The target is 2-amino-4-hydroxy-6-hydroxymethyldihydropteridine diphosphokinase from Lactobacillaceae.

Target sequence: MTQNKVSRAYLSIGANMGNPREQLEAAMNLLRQAAGIIEVRVSSFYASEPVGGVVQDDFLNQGVLVITTLTPVELLHTLQAIEQQLHRERLIHWGPRTIDLDIVDIPGFISDTAELKVPHPEMANRRFVLVPLLEVSADDTEFHAKVTKLLEQTTDQNWVKKEA

Starting binder: QSEEEDLEEYEEHLRTVSDAELLRKYRDARKALRKSERARKILATGFEPAAPFLGSAEQVERDYQLSRRMFLRAKAELERRRQ

Folding the sequences together gives this model.
């Protein structure tokens, strides 16, 4: 297995409760400043069907393309550190609010360790992950086709809607 | 206001929320605890690019302990309602 010096990584990011747009924007600003990050492209914001339909929170997701010199584990740890900083800033006041910055796929790389599974085994079946990834992968013919096929094959029927 | 006062307010709030909202707060608290555990592990590796986001060792440990306390309170209320 050979790691490239510069690679493409596709993420799914999500936030709920409070100011999810601000949370996602803050996360991407921090990521753009991180060592080893060359470029960050984000999709539009997408809303998705609330689980259970009981609480009306804003669930927002974005797909992200990262161009990076970081190894997959280094990227994972950078994302986890950013999550922790943002979590710390909103800890307490009626409970913690978290942001999720997940690696979905790194074309040309496969991992099945306890720490890092790439492609992500569970997220590749979710519409709230796949729909935003279609947007950011438009210039990556092979990956875009992979996402299209996954969307055709998924049993997930939850709605996903692009936001303004 | 002190951390203990904040935790007391959180615990009281947990008593007022619906079962569905409590379950969601429990899941969020569990997720926050897991993330704080991962942050402690990252700090231990010495991975320098993460350092600007993690802060000091004391801050990372404080984050972990507070997340643990909040998780335990959400878990306790969930268990109390099941009795």
């Amino acid at each position: 297995m050979t790691q490239n010096k510069v690679s493409r990584a596709y993420l799914s990011i999500g936030a709920n409760m409070g100011n999810p747009r601000e949370q996602l924007e803050a996360a991407m600003n921090l990521l753009r400043q991180a060592a080893g990050i060359i470029e960050v492209r984000v999709s539009s914001f997408y809303a998705s069907e609330p689980v259970g339909g009981v609480v009306q929170d804003d669930f927002l997701n974005q797909g992200v393309l990262v161009i990076t010199t970081l190894t997959p584990v280094e990227l994972l740890h950078t994302l986890q550190a950013i999550e922790q900083q943002l979590h710390r800033e909103r800890l307490i006041h009626w409970g913690p609010r978290t942001i999720d910055l997940d690696i979905v796929d790194i074309p040309g790389f496969i991992s099945d360790t306890a720490e890092l599974k790439v492609p992500h085994p569970e997220m590749a079946n979710r519409r709230f992950v796949l729909v935003p990834l279609l947007e950011v992968s438009a210039d990556d013919t092979e990956f875009h086709a992979k996402v299209t096929k996954l969307l055709e094959q998924t049993t997930d029927q939850n709605w996903v809607k692009k936001e303004a | 206001q002190s951390e203990e006062e904040d935790l007391e307010e959180y615990e009281e709030h947990l008593r007022t929320v619906s079962d569905a909202e409590l379950l969601r707060k429990y899941r969020d608290a569990r997720k926050a605890l897991r993330k704080s555990e991962r942050a402690r592990k990252i700090l231990a590796t010495g991975f320098e690019p993460a350092a600007p986001f993690l802060g000091s060792a004391e801050q990372v440990e404080r984050d972990y302990q507070l997340s643990r306390r909040m998780f335990l309170r959400a878990k306790a209320e969930l268990e109390r309602r099941r009795q």

All structures and effects on binding described here are computed, and none has been measured.

## Variant 1: positions 47 and 59

The binder's replacements are Phe47Tyr and Gln59Met. Phe47, in a loop, rests against target Glu74 and His77, while Gln59, in helix 3, lies against target Arg88. Predicted binding is about the same, so the starting design remains the template, the best design so far. Both new side chains keep their predecessors' partners, and tyrosine's extra hydroxyl makes no new hydrogen bond.

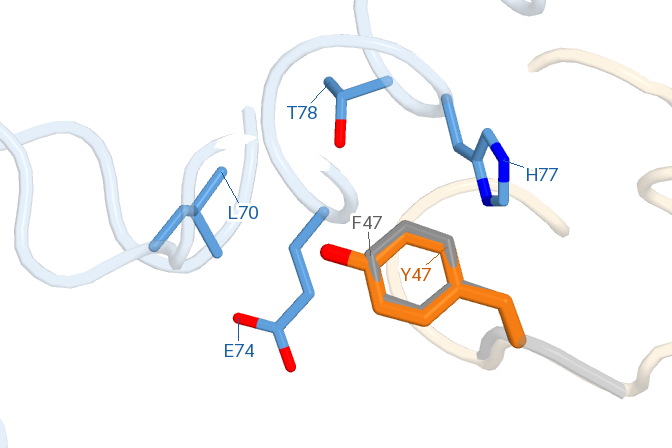
Phe47Tyr beside target Glu74 and His77, with the old side chain gray, the new one orange and target residues blue. Only one of the repeated predictions is pictured each time, with dashes for its possible hydrogen bonds; the discussion ignores those that don't recur across predictions.

## Variant 2: position 6

Asp6Glu lengthens an acidic side chain in helix 1 that touches target Ile92. This is a better predicted binder and becomes the template. Glu6 touches the same residue. Its extra methylene may suit a hydrophobic neighbor, and glutamate generally favors helices more than aspartate does.

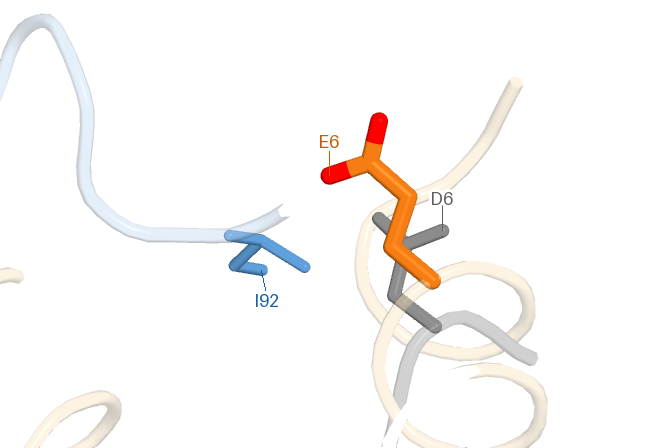
Asp6Glu next to target Ile92.

## Variant 3: positions 6, 10, 29 and 32

This variant combines Glu6Ala, Tyr10Phe, Ala29Gly and Ala32Arg. In helix 1, Glu6 meets target Ile92, and Tyr10 covers Trp94 and Gly95. In helix 2, Ala29 and Ala32 both touch target Pro96, with Ala32 also against His87.

It scores about level with the template, which stays. Arg32 adds hydrogen bonds to the backbone of target His87 and Arg97, and Phe10 extends to Pro96. However, Gly29 only grazes Pro96, and Ala6 trades Ile92 for Leu91. Gains and losses may cancel.

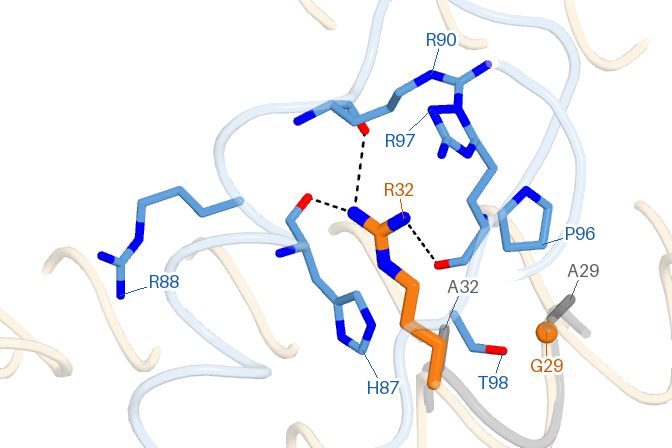
Ala32Arg and Ala29Gly near target His87, Pro96 and Arg97.

## Variant 4: positions 13, 25, 50 and 63

The replacements are His13Tyr, Lys25Met, Ala50Gln and Asp63Trp. His13 leans on target Trp94, whose backbone accepts a hydrogen bond from Lys25. Ala50, in the loop, just brushes target His77 and Ala81. Asp63 hydrogen-bonds to target Gln84 and forms a salt bridge with Arg88.

Predicted affinity is far lower, and the variant is dropped. No reliable complex emerges, so new contacts cannot be read. Methionine cannot supply lysine's hydrogen bond, and bulky, neutral tryptophan cannot pair with arginine's charge, but the blame cannot be assigned to one replacement.

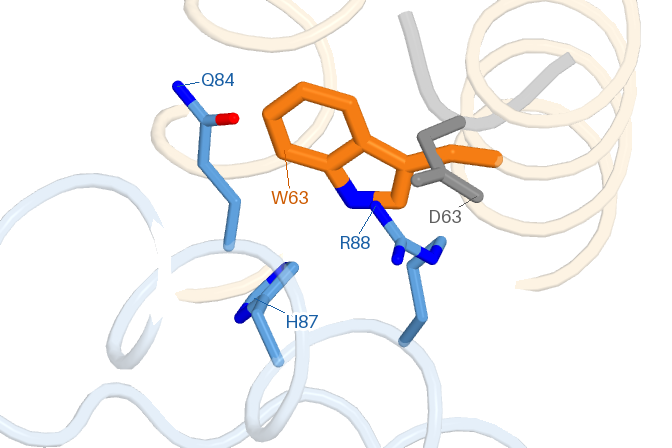
Asp63Trp with target Gln84, His87 and Arg88.

## Variant 5: positions 3, 10, 35 and 39

Here Glu3Val, Tyr10Arg, Lys35Leu and Ala39Lys go in together. Glu3 hardly reaches target Ile92, Tyr10 lies over Trp94 and Gly95, and Ala39 sits against Gln84. Lys35 forms salt bridges with target Glu83 and Asp100 and hydrogen-bonds to the Ile99 backbone.

The result is a large predicted loss, leaving the template unchanged. The binder's placement is uncertain. Putting leucine between acidic groups is a plausible cause, though losing the ring at 10 or crowding position 39 could also contribute.

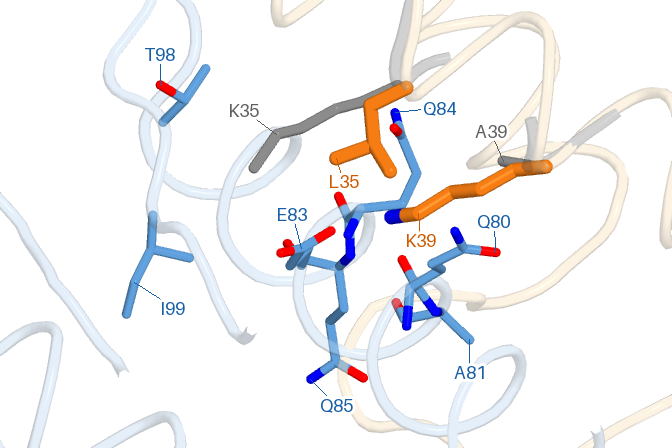
Lys35Leu and Ala39Lys near target Glu83, Gln84 and Ile99, with the variant laid onto the template's pose.

## Variant 6: positions 21 and 50

Glu21Leu changes a helix 2 residue with no steady target contact, and Ala50Arg changes the loop residue skimming target His77 and Ala81. The variant scores far below the template and is set aside.

Leu21 also stays clear of the target. Arg50 reaches target Ala35 and Leu70 and forms a salt bridge with Glu74, while binder Ala32 loses His87 and Lys35 picks it up. These contacts do not explain the loss. A long side chain may disturb the loop, or Leu21 may affect the binder's fold.

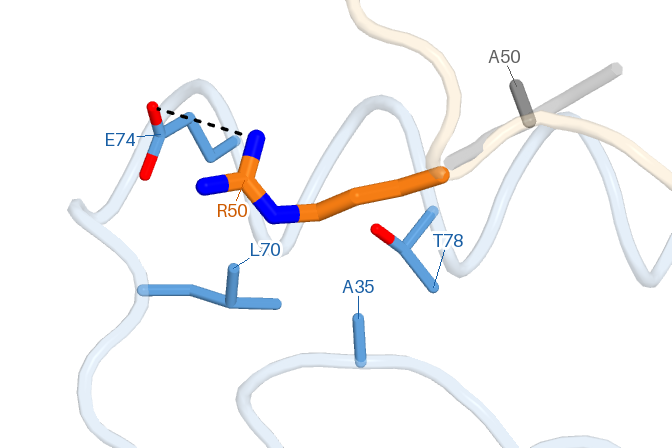
Ala50Arg among target Ala35, Leu70 and Glu74, with the old binder laid onto the new pose.

## Variant 7: position 42

Ile42Ser replaces a helix 2 side chain that nestles against target His77 and Gln80. Predicted binding is much weaker, so isoleucine stays. Ser42 holds no lasting contact with the target, and a new touch between binder Pro49 and target Leu70 does not compensate. Serine is probably too short and polar to cover this face of the target helix.

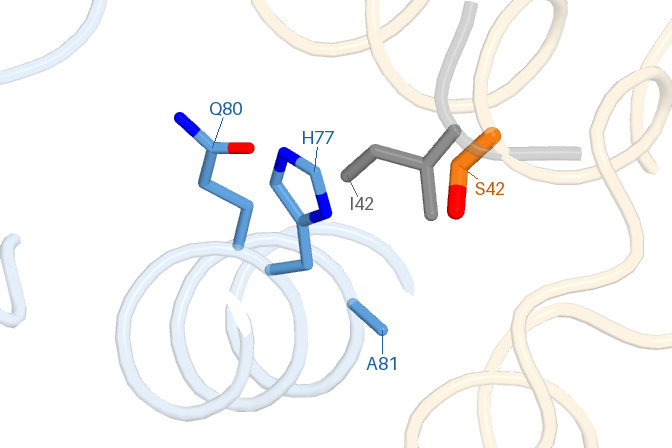
Ile42Ser facing target His77, Gln80 and Ala81.

## Variant 8: positions 31, 39, 42 and 59

This set is Lys31Leu, Ala39Gly, Ile42Ala and Gln59Tyr. Lys31 lies along target Thr98 and pairs with Asp100. Ala39 touches target Gln84, Ile42 meets His77 and Gln80, and Gln59 contacts Arg88.

It is a much poorer predicted binder and is not kept. There is no dependable model of the complex. Shrinking position 42 echoes the serine result, but removing lysine's charge and placing flexible glycine in helix 2 are also likely costs.

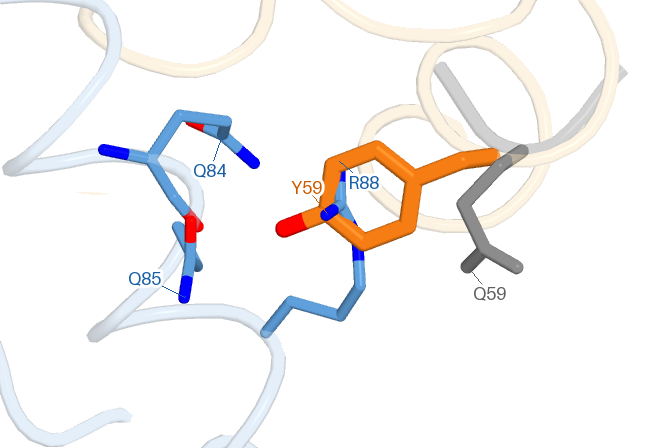
Gln59Tyr near target Gln84, Gln85 and Arg88, with the variant laid onto the template's pose.

## Variant 9: positions 13 and 67

His13Tyr is paired with Ser67Ile. His13 contacts target Trp94, and Ser67, in helix 3, only brushes target His87 and Leu91. Predicted affinity is lower, and the template stands.

Tyr13 keeps Trp94 and Ile67 settles against His87. Elsewhere, binder Leu54 gains target Gln84, but the hydrogen bond from the Ser36 backbone to Gln84 disappears, as does Met70's contact with Leu91. Added bulk at either position may shift the helices slightly.

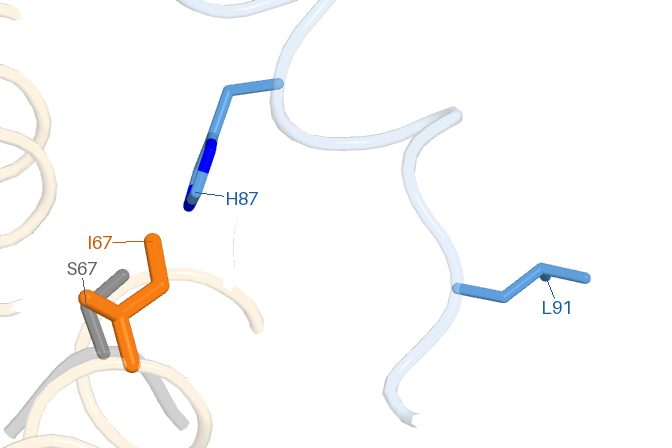
Ser67Ile beside target His87 and Leu91.

## Variant 10: positions 38 and 53

The replacements are Arg38Pro and Phe53Val. Arg38, in helix 2, makes only glancing contact with target Gln80 and Glu83. The loop residue Phe53 sits among target Leu30, Ala34, Ala81, Ile82 and Gln85, and its backbone hydrogen-bonds to Arg88.

Predicted binding is far weaker, and neither change is kept. No trustworthy binding position is found. Valine probably underfills the largely hydrophobic pocket, and proline tends to break helices, so either could be responsible.

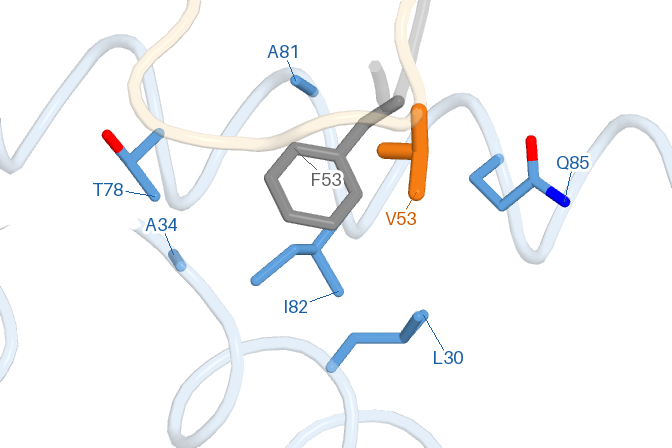
Phe53Val amid target Leu30, Ala34, Ala81 and Ile82.

## Variant 11: positions 42, 49, 59 and 70

This variant carries Ile42Leu, Pro49Ala, Gln59Asp and Met70Ile. Ile42 rests on target His77 and Gln80, Pro49 on Ala35, and Gln59 on Arg88. Met70, in helix 3, spans target Leu91, Ile92, Gly95 and Pro96. Together they bring a predicted gain, and all four enter the template.

Leu42 now meets His77 and Ala81, while Ile70 keeps Leu91 and Pro96. Ala49 scarcely touches Thr78, and Asp59 scarcely touches Arg88. Binder Arg38 gains a salt bridge with target Glu83 and Lys35 gains His87, although Ala32 loses His87 and Ser36 loses its hydrogen bond. Helix 2 may be seated more favorably, but no single replacement can take the credit.

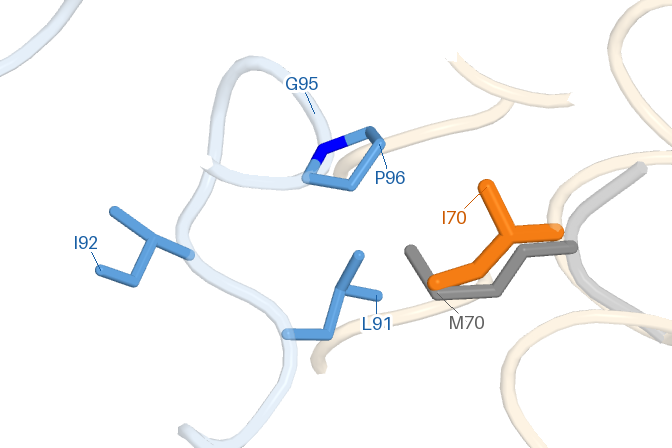
Met70Ile against target Leu91, Ile92, Gly95 and Pro96.

## Variant 12: position 20

Ala20Glu alters a helix 2 position with no persistent target contact. Predicted affinity is essentially unchanged, and the template keeps alanine. Glu20 just grazes target Val54, so it probably remains mostly in solvent.

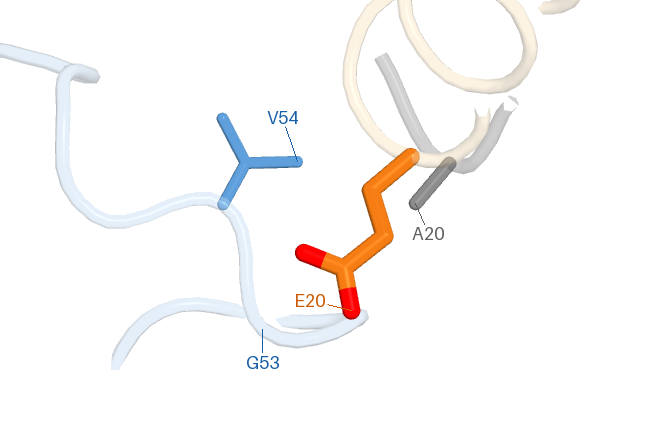
Ala20Glu near target Gly53 and Val54.

## Variant 13: positions 47 and 66

Phe47Asn comes with Leu66Ile. Phe47 lies on target Glu74 and His77, while Leu66 by now only skims target Leu91. The variant scores above the template and replaces it.

Asn47 retains Glu74 alone, and Ile66 packs against Leu91. Binder Glu6 gains a hydrogen bond to the target His93 backbone, Tyr10 reaches Ile92, and Leu42 reaches Gln80, while Phe53 loses Gln85. A closer fit along the target loop around Leu91 may explain the gain, though the two replacements are not separated. A ring at 47 appears dispensable.

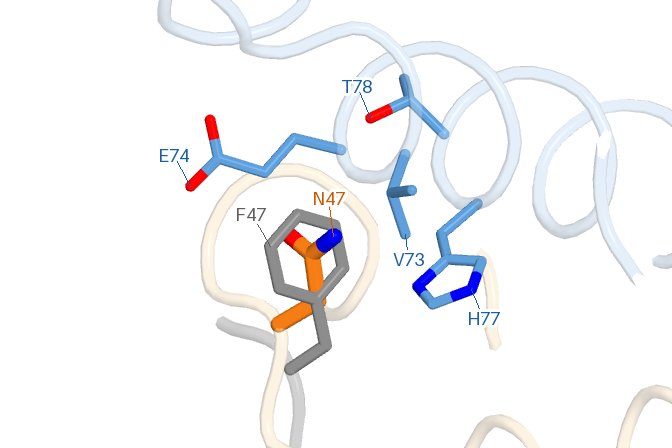
Phe47Asn beside target Glu74 and His77.

## Variant 14: position 50

Ala50Gly removes a methyl group that now rests on target His77. The predicted loss is large, so alanine stays. The complex can no longer be modelled with confidence. Glycine may both remove packing and loosen the loop carrying binder Phe53. Since the variants with glutamine or arginine here also fare badly, albeit alongside other changes, the site seems to suit a small side chain.

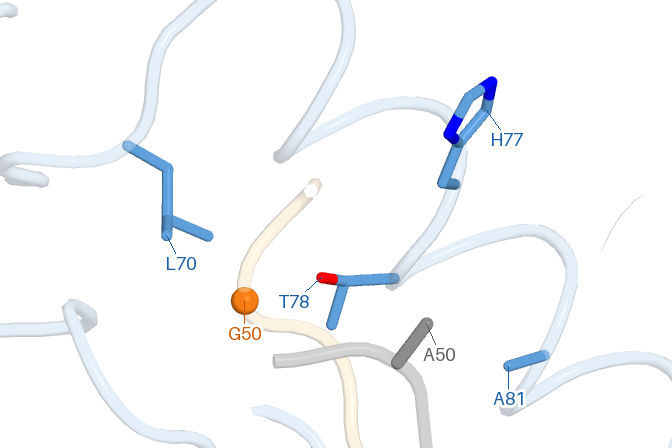
Ala50Gly near target His77 and Ala81, with the variant laid onto the template's pose.

## Variant 15: position 35

Lys35Gln neutralizes the lysine that bridges target Glu83 and Asp100 and bonds to the Ile99 backbone. This is a far poorer predicted binder, and the lysine is retained.

Gln35 makes only faint contact with target Glu83, Gln84, His87, Thr98 and Ile99. Binder Phe53 regains Gln85, but Leu7 and Tyr10 lose Ile92, and Glu6 loses its bond to His93. Polarity alone seems insufficient: the acidic site probably needs a positive charge, which also fits the earlier leucine variant.

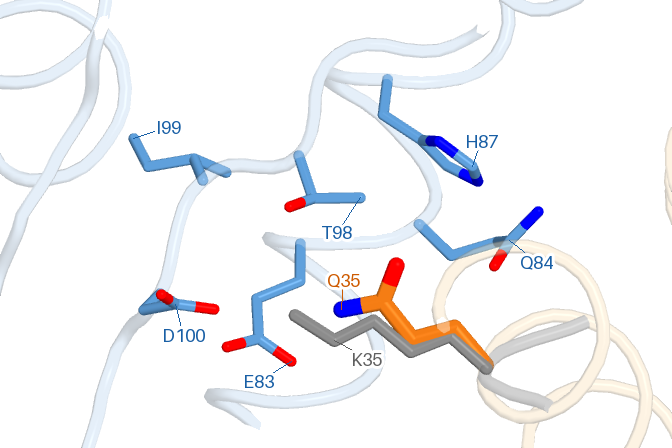
Lys35Gln among target Glu83, Ile99 and Asp100.

## The final design and what the target favors

The best design is variant 13, which scores far above the start and has a confidently predicted interface. It carries Asp6Glu, Ile42Leu, Phe47Asn, Pro49Ala, Gln59Asp, Leu66Ile and Met70Ile.

Final binder: QSEEEELEEYEEHLRTVSDAELLRKYRDARKALRKSERARKLLATGNEAAAPFLGSAEDVERDYQISRRIFLRAKAELERRRQ

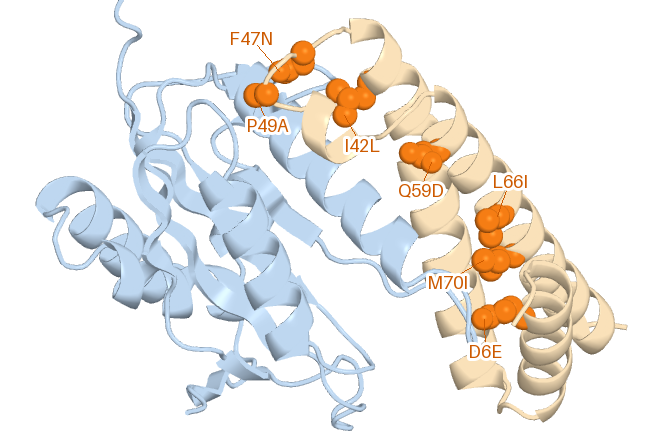
The final complex, with the target pale blue, the binder pale orange and side chains that differ from the start as orange spheres.

The predictions most clearly favor lysine at binder position 35, facing target Glu83 and Asp100, a sizeable aliphatic side chain at 42, against His77 and Gln80, and alanine at 50. Glutamate is preferred to aspartate at 6. Along the target loop from Leu91 to Pro96, the best design also places Leu7, Tyr10, His13, Ile66 and Ile70, with Lys25 bonding to the backbone.

Phe53 in its hydrophobic pocket looks worth keeping, as do Lys31, Arg38 and Asp63 opposite target Asp100, Glu83 and Arg88, although these are only changed in combinations. Positions 20, 47 and 59 appear more tolerant. The predictions argue against neutralizing the charge at 35, shrinking 42 or putting glycine at 50 and, less firmly, against adding bulk at 50 or proline within helix 2.